The surface we are looking at is a mostly helical face of a PIN domain-containing protein from Rhodospirillales. It offers a stretch of aromatic and aliphatic side chains, bordered by charged residues and some exposed backbone, and a 64-residue minibinder lays two helices across it.

Here is the target: MPRIVISDSSVLMDLALAGLLEATGKLPFRFEIPDVMFVDELLDLDNYDRDQLVEFGFHVSVLEGNGVLKAFSYFEEYRTQLSEHDCFALVLAEEKKAILMSGDRRLREISTEKGIEVHGILWIADLLHEHDVIAPNELAECLVLIKQHPRCRLPVRELNRRIAEWSA

And here is the starting binder: QEEKDEEKAEFLLRFIKLIEKRIEILKKSPPSGDSDEIIESYLEALIYFLEKLFKEVEEEKKEQ

The predicted pose of the binder on its target:
């Protein structure tokens, strides 16, 4: 059975910016998006709706009311560090014993302390390269798009190393 | 103290609103399977949050 990967909104936005959503869906993982992300987060993915993400191979997962209560408890505990949606992703990753994809430093640190395996978008880029889903030079171009965006908070040295390696 | 209490009530109202929106979505577009059980779990969560909000309001009235 493929491992479950919970995607937060920050990683989804970066994948959309880079044009990597469809390719990501071809990887041998079960990518899940918490359904609550679509209540408020649909605006952040203007170019992609829920049906397109499902077509690419993503799954939408329901967080039940008990999970919402647990997310609120985390939100009370971490409200200066985590958003409500971060807490939903954290709870879903715990319940499914899943990998959590997040670009947010605080969510990554808190999740790691709870024993959750956490990765960012560069892990996805490495997998796309390893599985030959995208040619290396094309993947490097996708990383350049992410690097140049004003929202980019990825470590510049890690980006540059991959861009150089895959452009050669 | 008053700012802290108002901030907590604001967070409770945001979660209440999220639950209400989620219930509405589930009623309009029920997932295949047991949407009633999922809606019931959200109603239980809603009751919990409303009880917390009511307790905050009652404590404010007593302090006045």
């Amino acid at each position: 059975m493929p491992r479950i990967v919970i995607s937060d909104s920050s990683v989804l936005m970066d994948l959309a910016l880079a044009g990597l959503l469809e390719a990501t869906g071809k990887l041998p993982f079960r990518f899940e998006i918490p359904d609550v992300m679509f209540v408020d987060e649909l605006l952040d993915l203007d170019n992609y709706d829920r049906d397109q993400l499902v077509e690419f191979g993503f799954h939408v997962s329901v967080l039940e009311g008990n999970g919402v209560l647990k997310a609120f408890s985390y939100f009370e505990e971490y409200r200066t560090q985590l958003s409500e949606h971060d807490c939903f992703a954290l709870v879903l990753a715990e319940e499914k014993k899943a990998i959590l994809m997040s670009g947010d430093r605080r969510l990554r640190e808190i999740s790691t302390e709870k024993g959750i395996e956490v990765h960012g978008i560069l892990w996805i880029a490495d997998l796309l390269h390893e599985h030959d889903v995208i040619a290396p030079n094309e993947l490097a171009e996708c990383l350049v798009l992410i690097k140049q965006h004003p929202r980019c908070r990825l470590p510049v040295r890690e980006l540059n190393r991959r861009i150089a390696e895959w452009s050669a | 103290q008053e700012e802290k209490d108002e901030e907590k009530a604001e967070f409770l109202l945001r979660f209440i609103k999220l639950i209400e929106k989620r219930i509405e979505i589930l009623k309009k577009s029920p997932p295949s399977g047991d949407s009633d059980e999922i809606i019931e779990s959200y109603l239980e969560a809603l009751i919990y949050f409303l009880e917390k909000l009511f307790k905050e309001v009652e404590e404010e009235k007593k302090e006045q």

Every structure you will hear about is computed, and the effect of each replacement is inferred from those predictions rather than measured.

At the outset, the binder's first helix sets Phe11, Leu12, Phe15, Leu18 and Ile19 against a patch that includes target Val68, Phe72, Phe75 and Phe88. Binder Arg14, Lys21 and Arg22 form salt bridges with target Glu84, Asp40 and Asp35, respectively. The second helix runs from target Val62 to Phe72. Each candidate is made from the best design so far and compared with it.

We begin in the second helix with p.Phe49Leu. In comparison to the starting design, this binder shows essentially no change in predicted affinity. Leucine touches target Leu69 and Phe72 just as phenylalanine does, so an aromatic ring seems unnecessary here. Elsewhere, binder Lys8 loses its salt bridge to target Glu76. We keep the starting design.

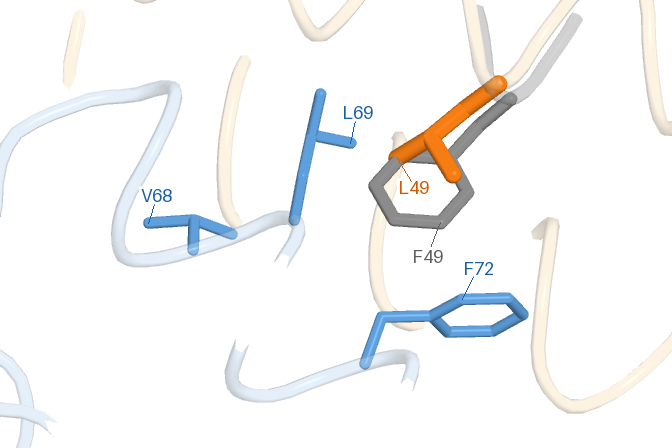
Here is p.Phe49Leu beside target Val68, Leu69 and Phe72, with the old side chain in gray, the new one in orange and the target's residues in blue. Only one of the repeated predictions is pictured each time, with dashes for its possible hydrogen bonds; some don't hold up in repeat predictions, and the text doesn't count them.

In the first helix, p.Phe11Gly appears to have no real effect on predicted binding. The ring rests on target Phe75 and Arg79, whereas glycine only grazes target Phe72 and Phe75. Binder Phe15 picks up target Ala71, and the binder's Lys8 salt bridge goes again. That a whole ring can disappear suggests this contact carries little load. The replacement is not kept.

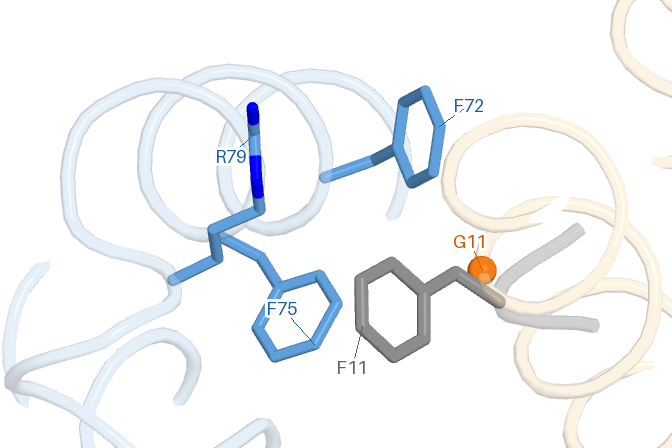
The p.Phe11Gly site is shown with target Phe72, Phe75 and Arg79.

One turn along, with p.Phe15Lys, the modelled complex seems far more loosely bound. Phenylalanine sits among target Val68, Phe72, Phe75, Glu84 and Phe88, and with lysine there is no reliable placement of the binder. Burying a charge in these largely oily surroundings is probably too costly, even with a glutamate nearby. Phe15 stays.

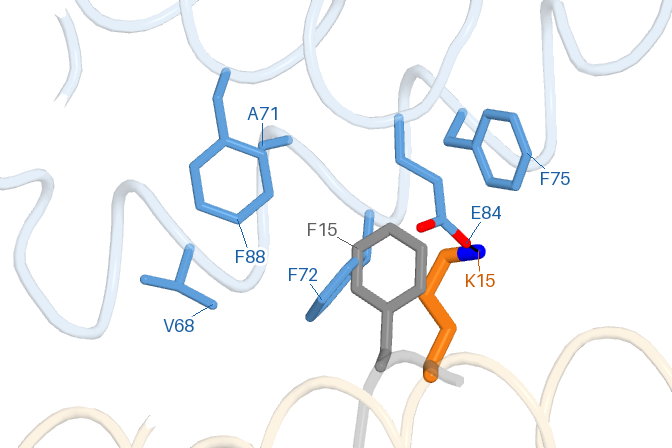
We see p.Phe15Lys among target Val68, Ala71, Phe72, Phe75, Glu84 and Phe88.

Back in the second helix, the binder carrying p.Tyr42Asn shows a large gain in predicted affinity over the starting design. Tyrosine hydrogen-bonds to the backbone of target Leu63 and leans on target Glu64 and Val68. Asparagine keeps the hydrogen bond and gives up the rest. Meanwhile, binder Phe15 reaches target Ala71 and binder Arg22 reaches target Val36 and Phe88, although binder Ala45 leaves target Leu69. My reading is that the smaller side chain satisfies the backbone while letting the first helix settle closer. This becomes the best design so far, and we carry Asn42 forward.

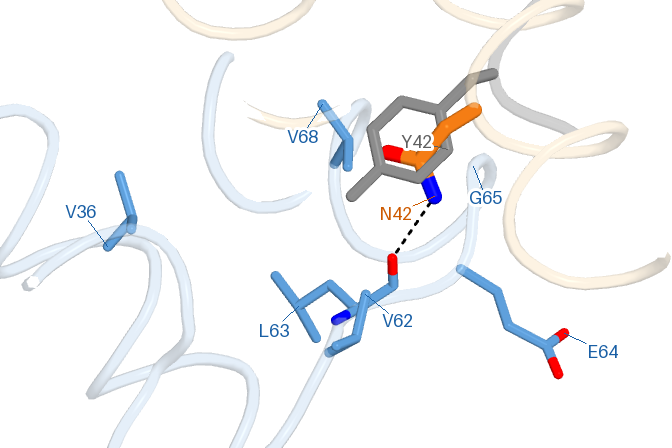
This view places p.Tyr42Asn near target Val36, Val62, Leu63, Glu64, Gly65 and Val68.

A turn earlier in that helix, p.Ile38Lys appears to impair predicted binding severely. Isoleucine lies against target Val62, and the lysine variant yields no trustworthy pose. A branched hydrocarbon is a natural partner for valine, and a flexible, charged chain presumably cannot stand in for it. We leave Ile38 alone.

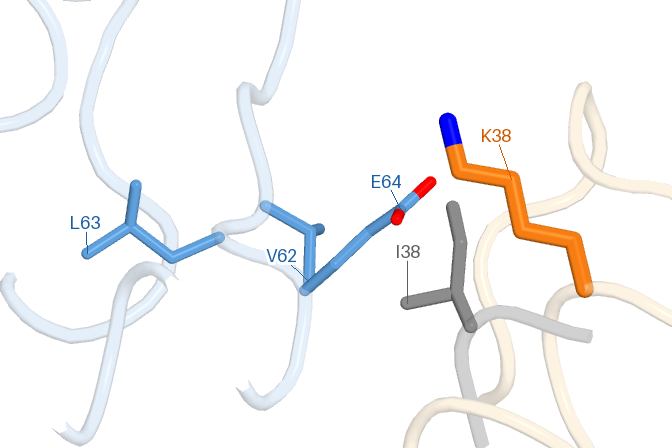
With the variant laid onto the earlier design's pose, p.Ile38Lys appears beside target Val62, Leu63 and Glu64.

With p.Leu18Val, in the first helix, the modelled complex seems about as tightly bound as before. Leucine reaches target Val36, Val39, Glu84 and Phe88, while the shorter valine retains only Phe88. Apparently a smaller hydrophobic residue is enough here, but it brings no advantage and is not adopted.

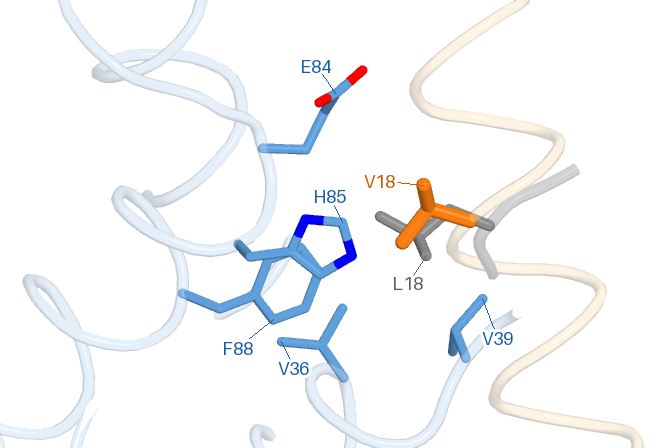
Here p.Leu18Val faces target Val36, Val39, Glu84, His85 and Phe88.

Further along the first helix, the binder carrying p.Arg22His shows a large loss of predicted affinity against the best design so far. Arginine forms a salt bridge with target Asp35, lies against target Val36 and Phe88, and hydrogen-bonds to the backbone of target Leu63. Histidine preserves much of this and adds target Val62, but the salt bridge becomes an ordinary hydrogen bond. Nearby, binder Leu18 trades target Val39 for His85, binder Ile25 meets target Asp35, and binder Ser29 loses a backbone hydrogen bond with target Arg50. Histidine is shorter and mostly neutral, so the missing charge pair is a likely cause. We retain arginine.

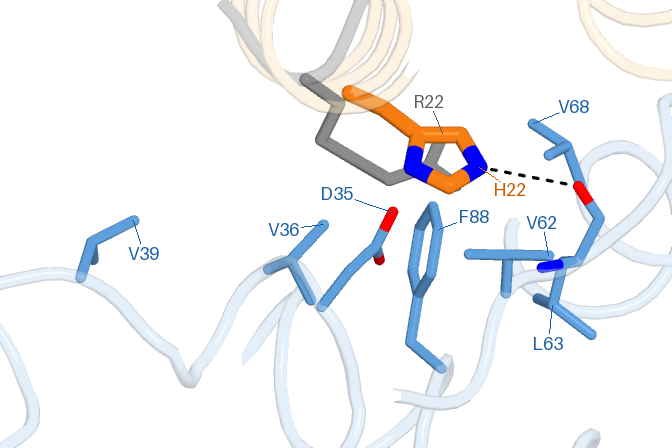
Around p.Arg22His are target Asp35, Val36, Val39, Val62, Leu63, Val68 and Phe88.

At the same position, p.Arg22Ile appears to weaken predicted binding drastically. Arginine's network gives way to a model with no dependable binding arrangement. Isoleucine offers neither a charge for target Asp35 nor a side-chain hydrogen bond, which suggests that hydrophobic contact alone is insufficient here. Arg22 remains.

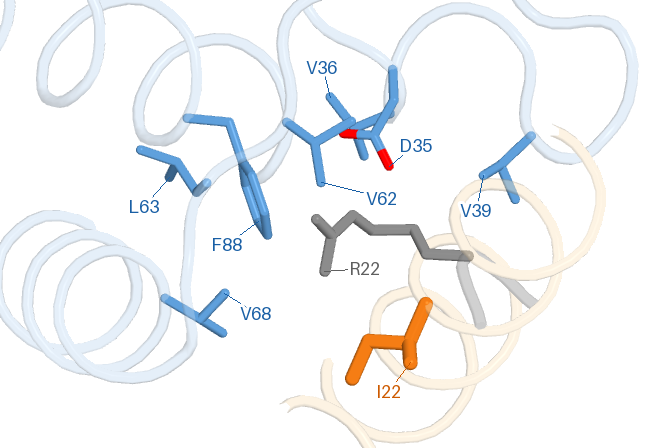
The p.Arg22Ile variant is laid onto the earlier design's pose, near target Asp35, Val36, Val39, Val62, Leu63, Val68 and Phe88.

Now we revisit p.Phe49Leu, this time alongside Asn42, and the modelled complex seems more tightly bound. Position 49 touches target Leu69 and Phe72 before and after, so its own contacts do not explain the gain. Around it, binder Ala45 recovers target Leu69, binder Phe11 gains target Glu76, and binder Arg22 gains target Val39. Binder Phe15 and Leu18 let go of target Val68 and Phe88, respectively. Perhaps the smaller leucine suits the way the helices sit once Asn42 is present. Notice that a replacement can be neutral in one background and useful in another. The best design so far now carries both Asn42 and Leu49.

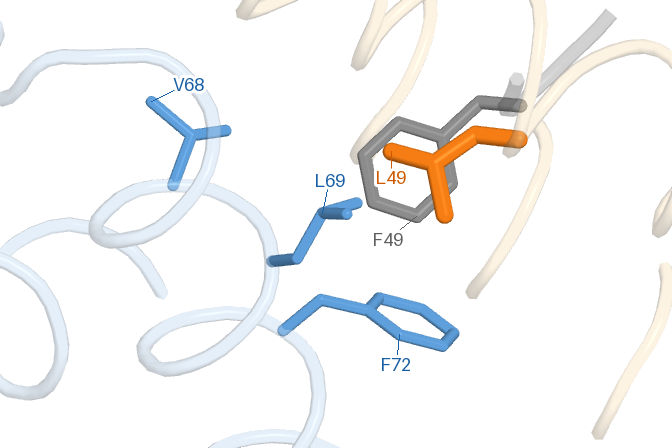
We see p.Phe49Leu in the Asn42 background, with target Val68, Leu69 and Phe72.

In comparison to that design, the binder carrying p.Ile38Lys shows a steep loss of predicted affinity. Once more, isoleucine's contact with target Val62 is exchanged for a pose too uncertain to interpret. Seeing this in both backgrounds strengthens the case for a nonpolar residue here, and Ile38 stays.

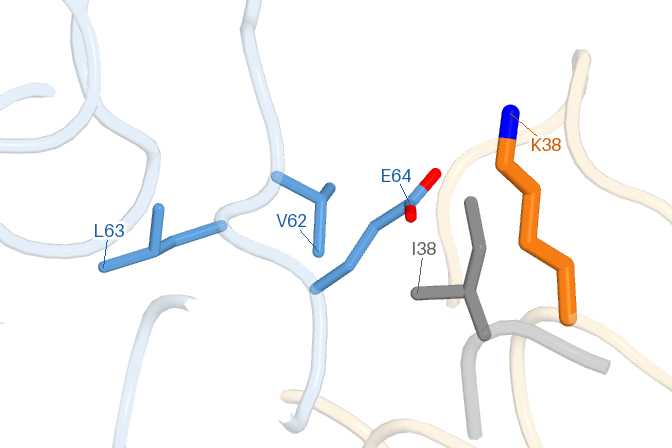
This close-up shows p.Ile38Lys with target Val62, Leu63 and Glu64.

Repeated in the new background, p.Arg22His appears to impair predicted binding, though less sharply than before. Histidine again substitutes a hydrogen bond for the salt bridge to target Asp35. It keeps target Val36 and Phe88 and touches Leu63, but loses Val39. Binder Leu18 and Ile25 find new contacts, while binder Lys21 loses its salt bridge to target Asp40. The added contacts seem unable to repay the lost charge pairs, so we keep arginine.

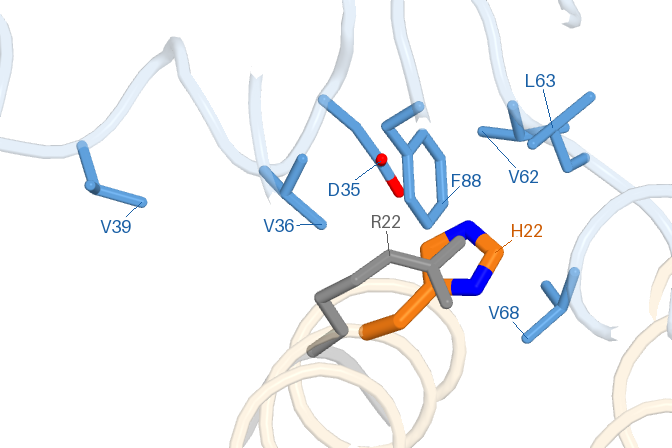
Here p.Arg22His sits among target Asp35, Val36, Val39, Val62, Leu63, Val68 and Phe88.

With p.Phe15Val, in the first helix, the modelled complex seems much more loosely bound. Valine still touches target Phe72 and Phe75, but falls short of Ala71, Glu84 and Phe88, all within the ring's reach. Binder Arg22 also loses target Val39. Together with the lysine result, this suggests that the pocket needs bulk as well as hydrophobicity. Phe15 is retained.

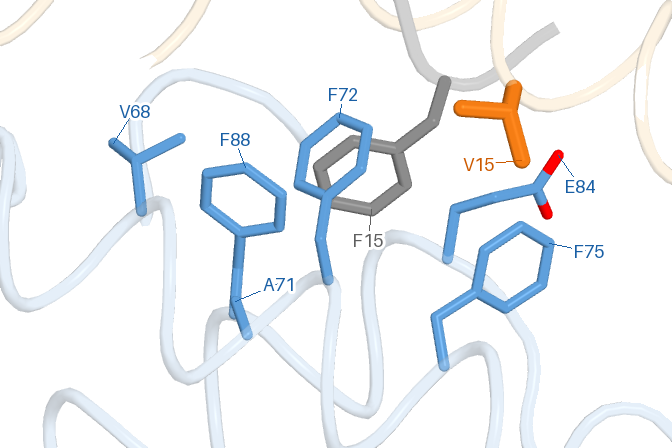
The p.Phe15Val site is framed by target Val68, Ala71, Phe72, Phe75, Glu84 and Phe88.

Next door, the binder carrying p.Arg14Asn shows no appreciable change in predicted affinity. Arginine's salt bridge to target Glu84 dwindles to a glancing contact with asparagine. Salt bridges evidently differ in value, and this one may be exposed enough for water to compensate. The best design so far is unchanged.

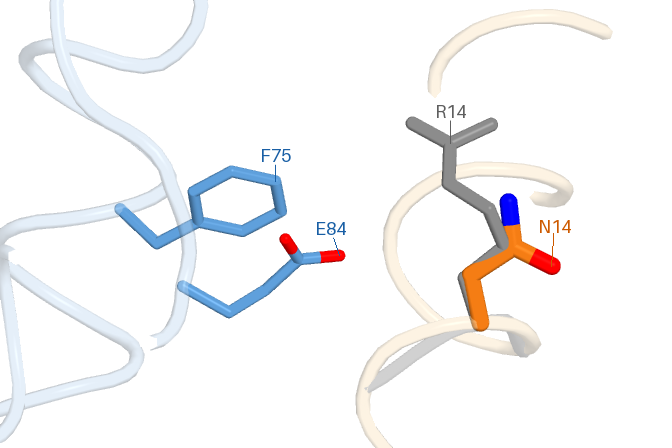
We see p.Arg14Asn next to target Phe75 and Glu84.

Near the start of the first helix, p.Lys4Glu appears to leave predicted binding where it is. Lysine merely brushes target Arg79, and glutamate makes no lasting contact, despite having the complementary charge. Binder Phe11 slips off target Phe72. Position 4 is probably too peripheral to matter much, and we do not take the replacement.

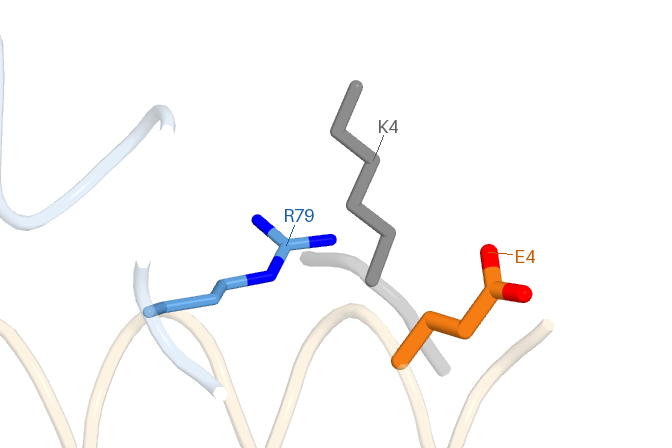
This view shows p.Lys4Glu with target Arg79.

A turn further in, with p.Lys8His, the modelled complex seems far more loosely bound. Neither lysine nor histidine holds a steady contact with the target in this background. Binder Phe11 loses target Phe72 and binder Arg22 loses target Val39, but each of those losses also occurs in a neutral candidate. The contacts do not explain this result. We keep Lys8.

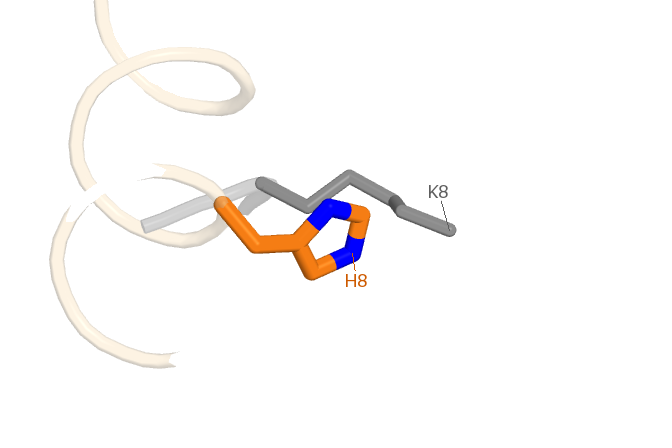
Here is p.Lys8His, with the old binder laid onto the new pose and no target residue close enough to draw.

Returning to p.Phe11Gly, we find about the same predicted affinity as in the best design so far. The ring now spans target Phe72, Phe75, Glu76 and Arg79, whereas glycine scarcely reaches Phe75. Binder Glu7 gains a backbone hydrogen bond with target Arg79, and binder Arg22 loses target Val39. Again, a broad contact looks dispensable, although removing it earns nothing and Phe11 stays.

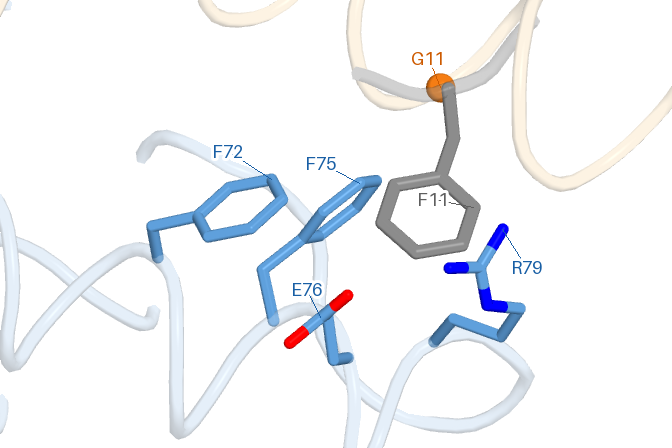
The p.Phe11Gly site appears with target Phe72, Phe75, Glu76 and Arg79.

Back at the start of that helix, p.Lys4Leu appears to have no real effect on predicted binding. The faint contact with target Arg79 disappears, and leucine finds no stable partner. As with glutamate, the position seems to lie outside the working interface, so we keep lysine.

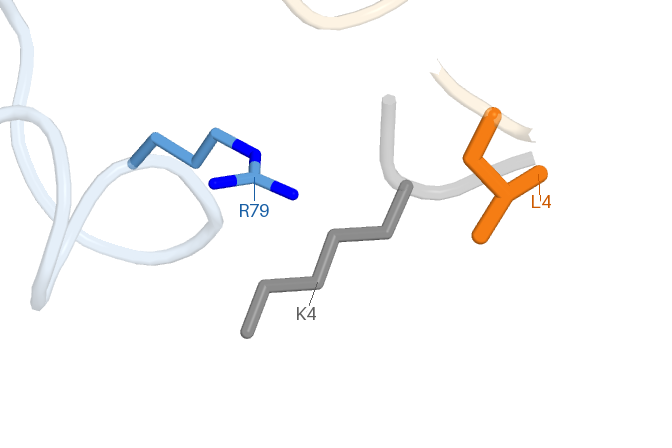
Here p.Lys4Leu is shown with target Arg79.

That brings us to the best design overall, which carries p.Tyr42Asn and p.Phe49Leu. It has a confidently modelled interface and is predicted to bind far better than the starting design.

Its sequence is: QEEKDEEKAEFLLRFIKLIEKRIEILKKSPPSGDSDEIIESNLEALIYLLEKLFKEVEEEKKEQ

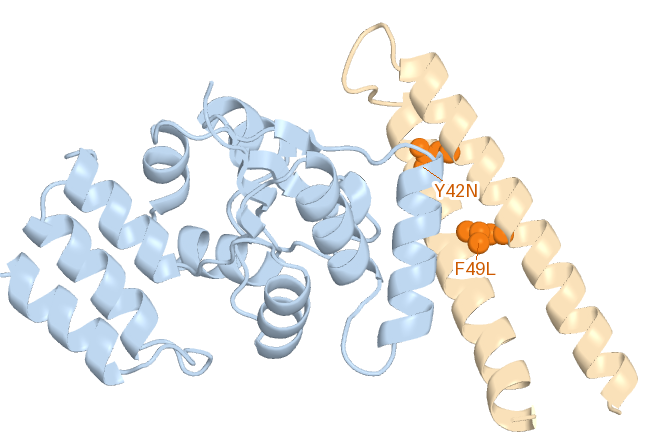
The whole final complex shows the target in pale blue, the binder in pale orange and the side chains that differ from the start as orange spheres.

So what does this target want from a binder? The predictions favor a large hydrophobic ring at binder position 15, filling the pocket around target Phe72, Phe75 and Phe88. They favor arginine at position 22, long and charged enough to pair with target Asp35, and a nonpolar residue such as isoleucine at position 38 against target Val62. At position 42 they prefer a compact asparagine that hydrogen-bonds to the backbone of target Leu63. With that in place, they prefer leucine to phenylalanine at position 49, against target Leu69 and Phe72.

Binder positions 4, 11, 14 and 18 tolerate the replacements tried, taken one at a time. What the predictions advise against is lysine at 15 or 38, shrinking 15 to valine, exchanging the arginine at 22 for histidine or isoleucine, and, for reasons the contacts leave open, histidine at 8.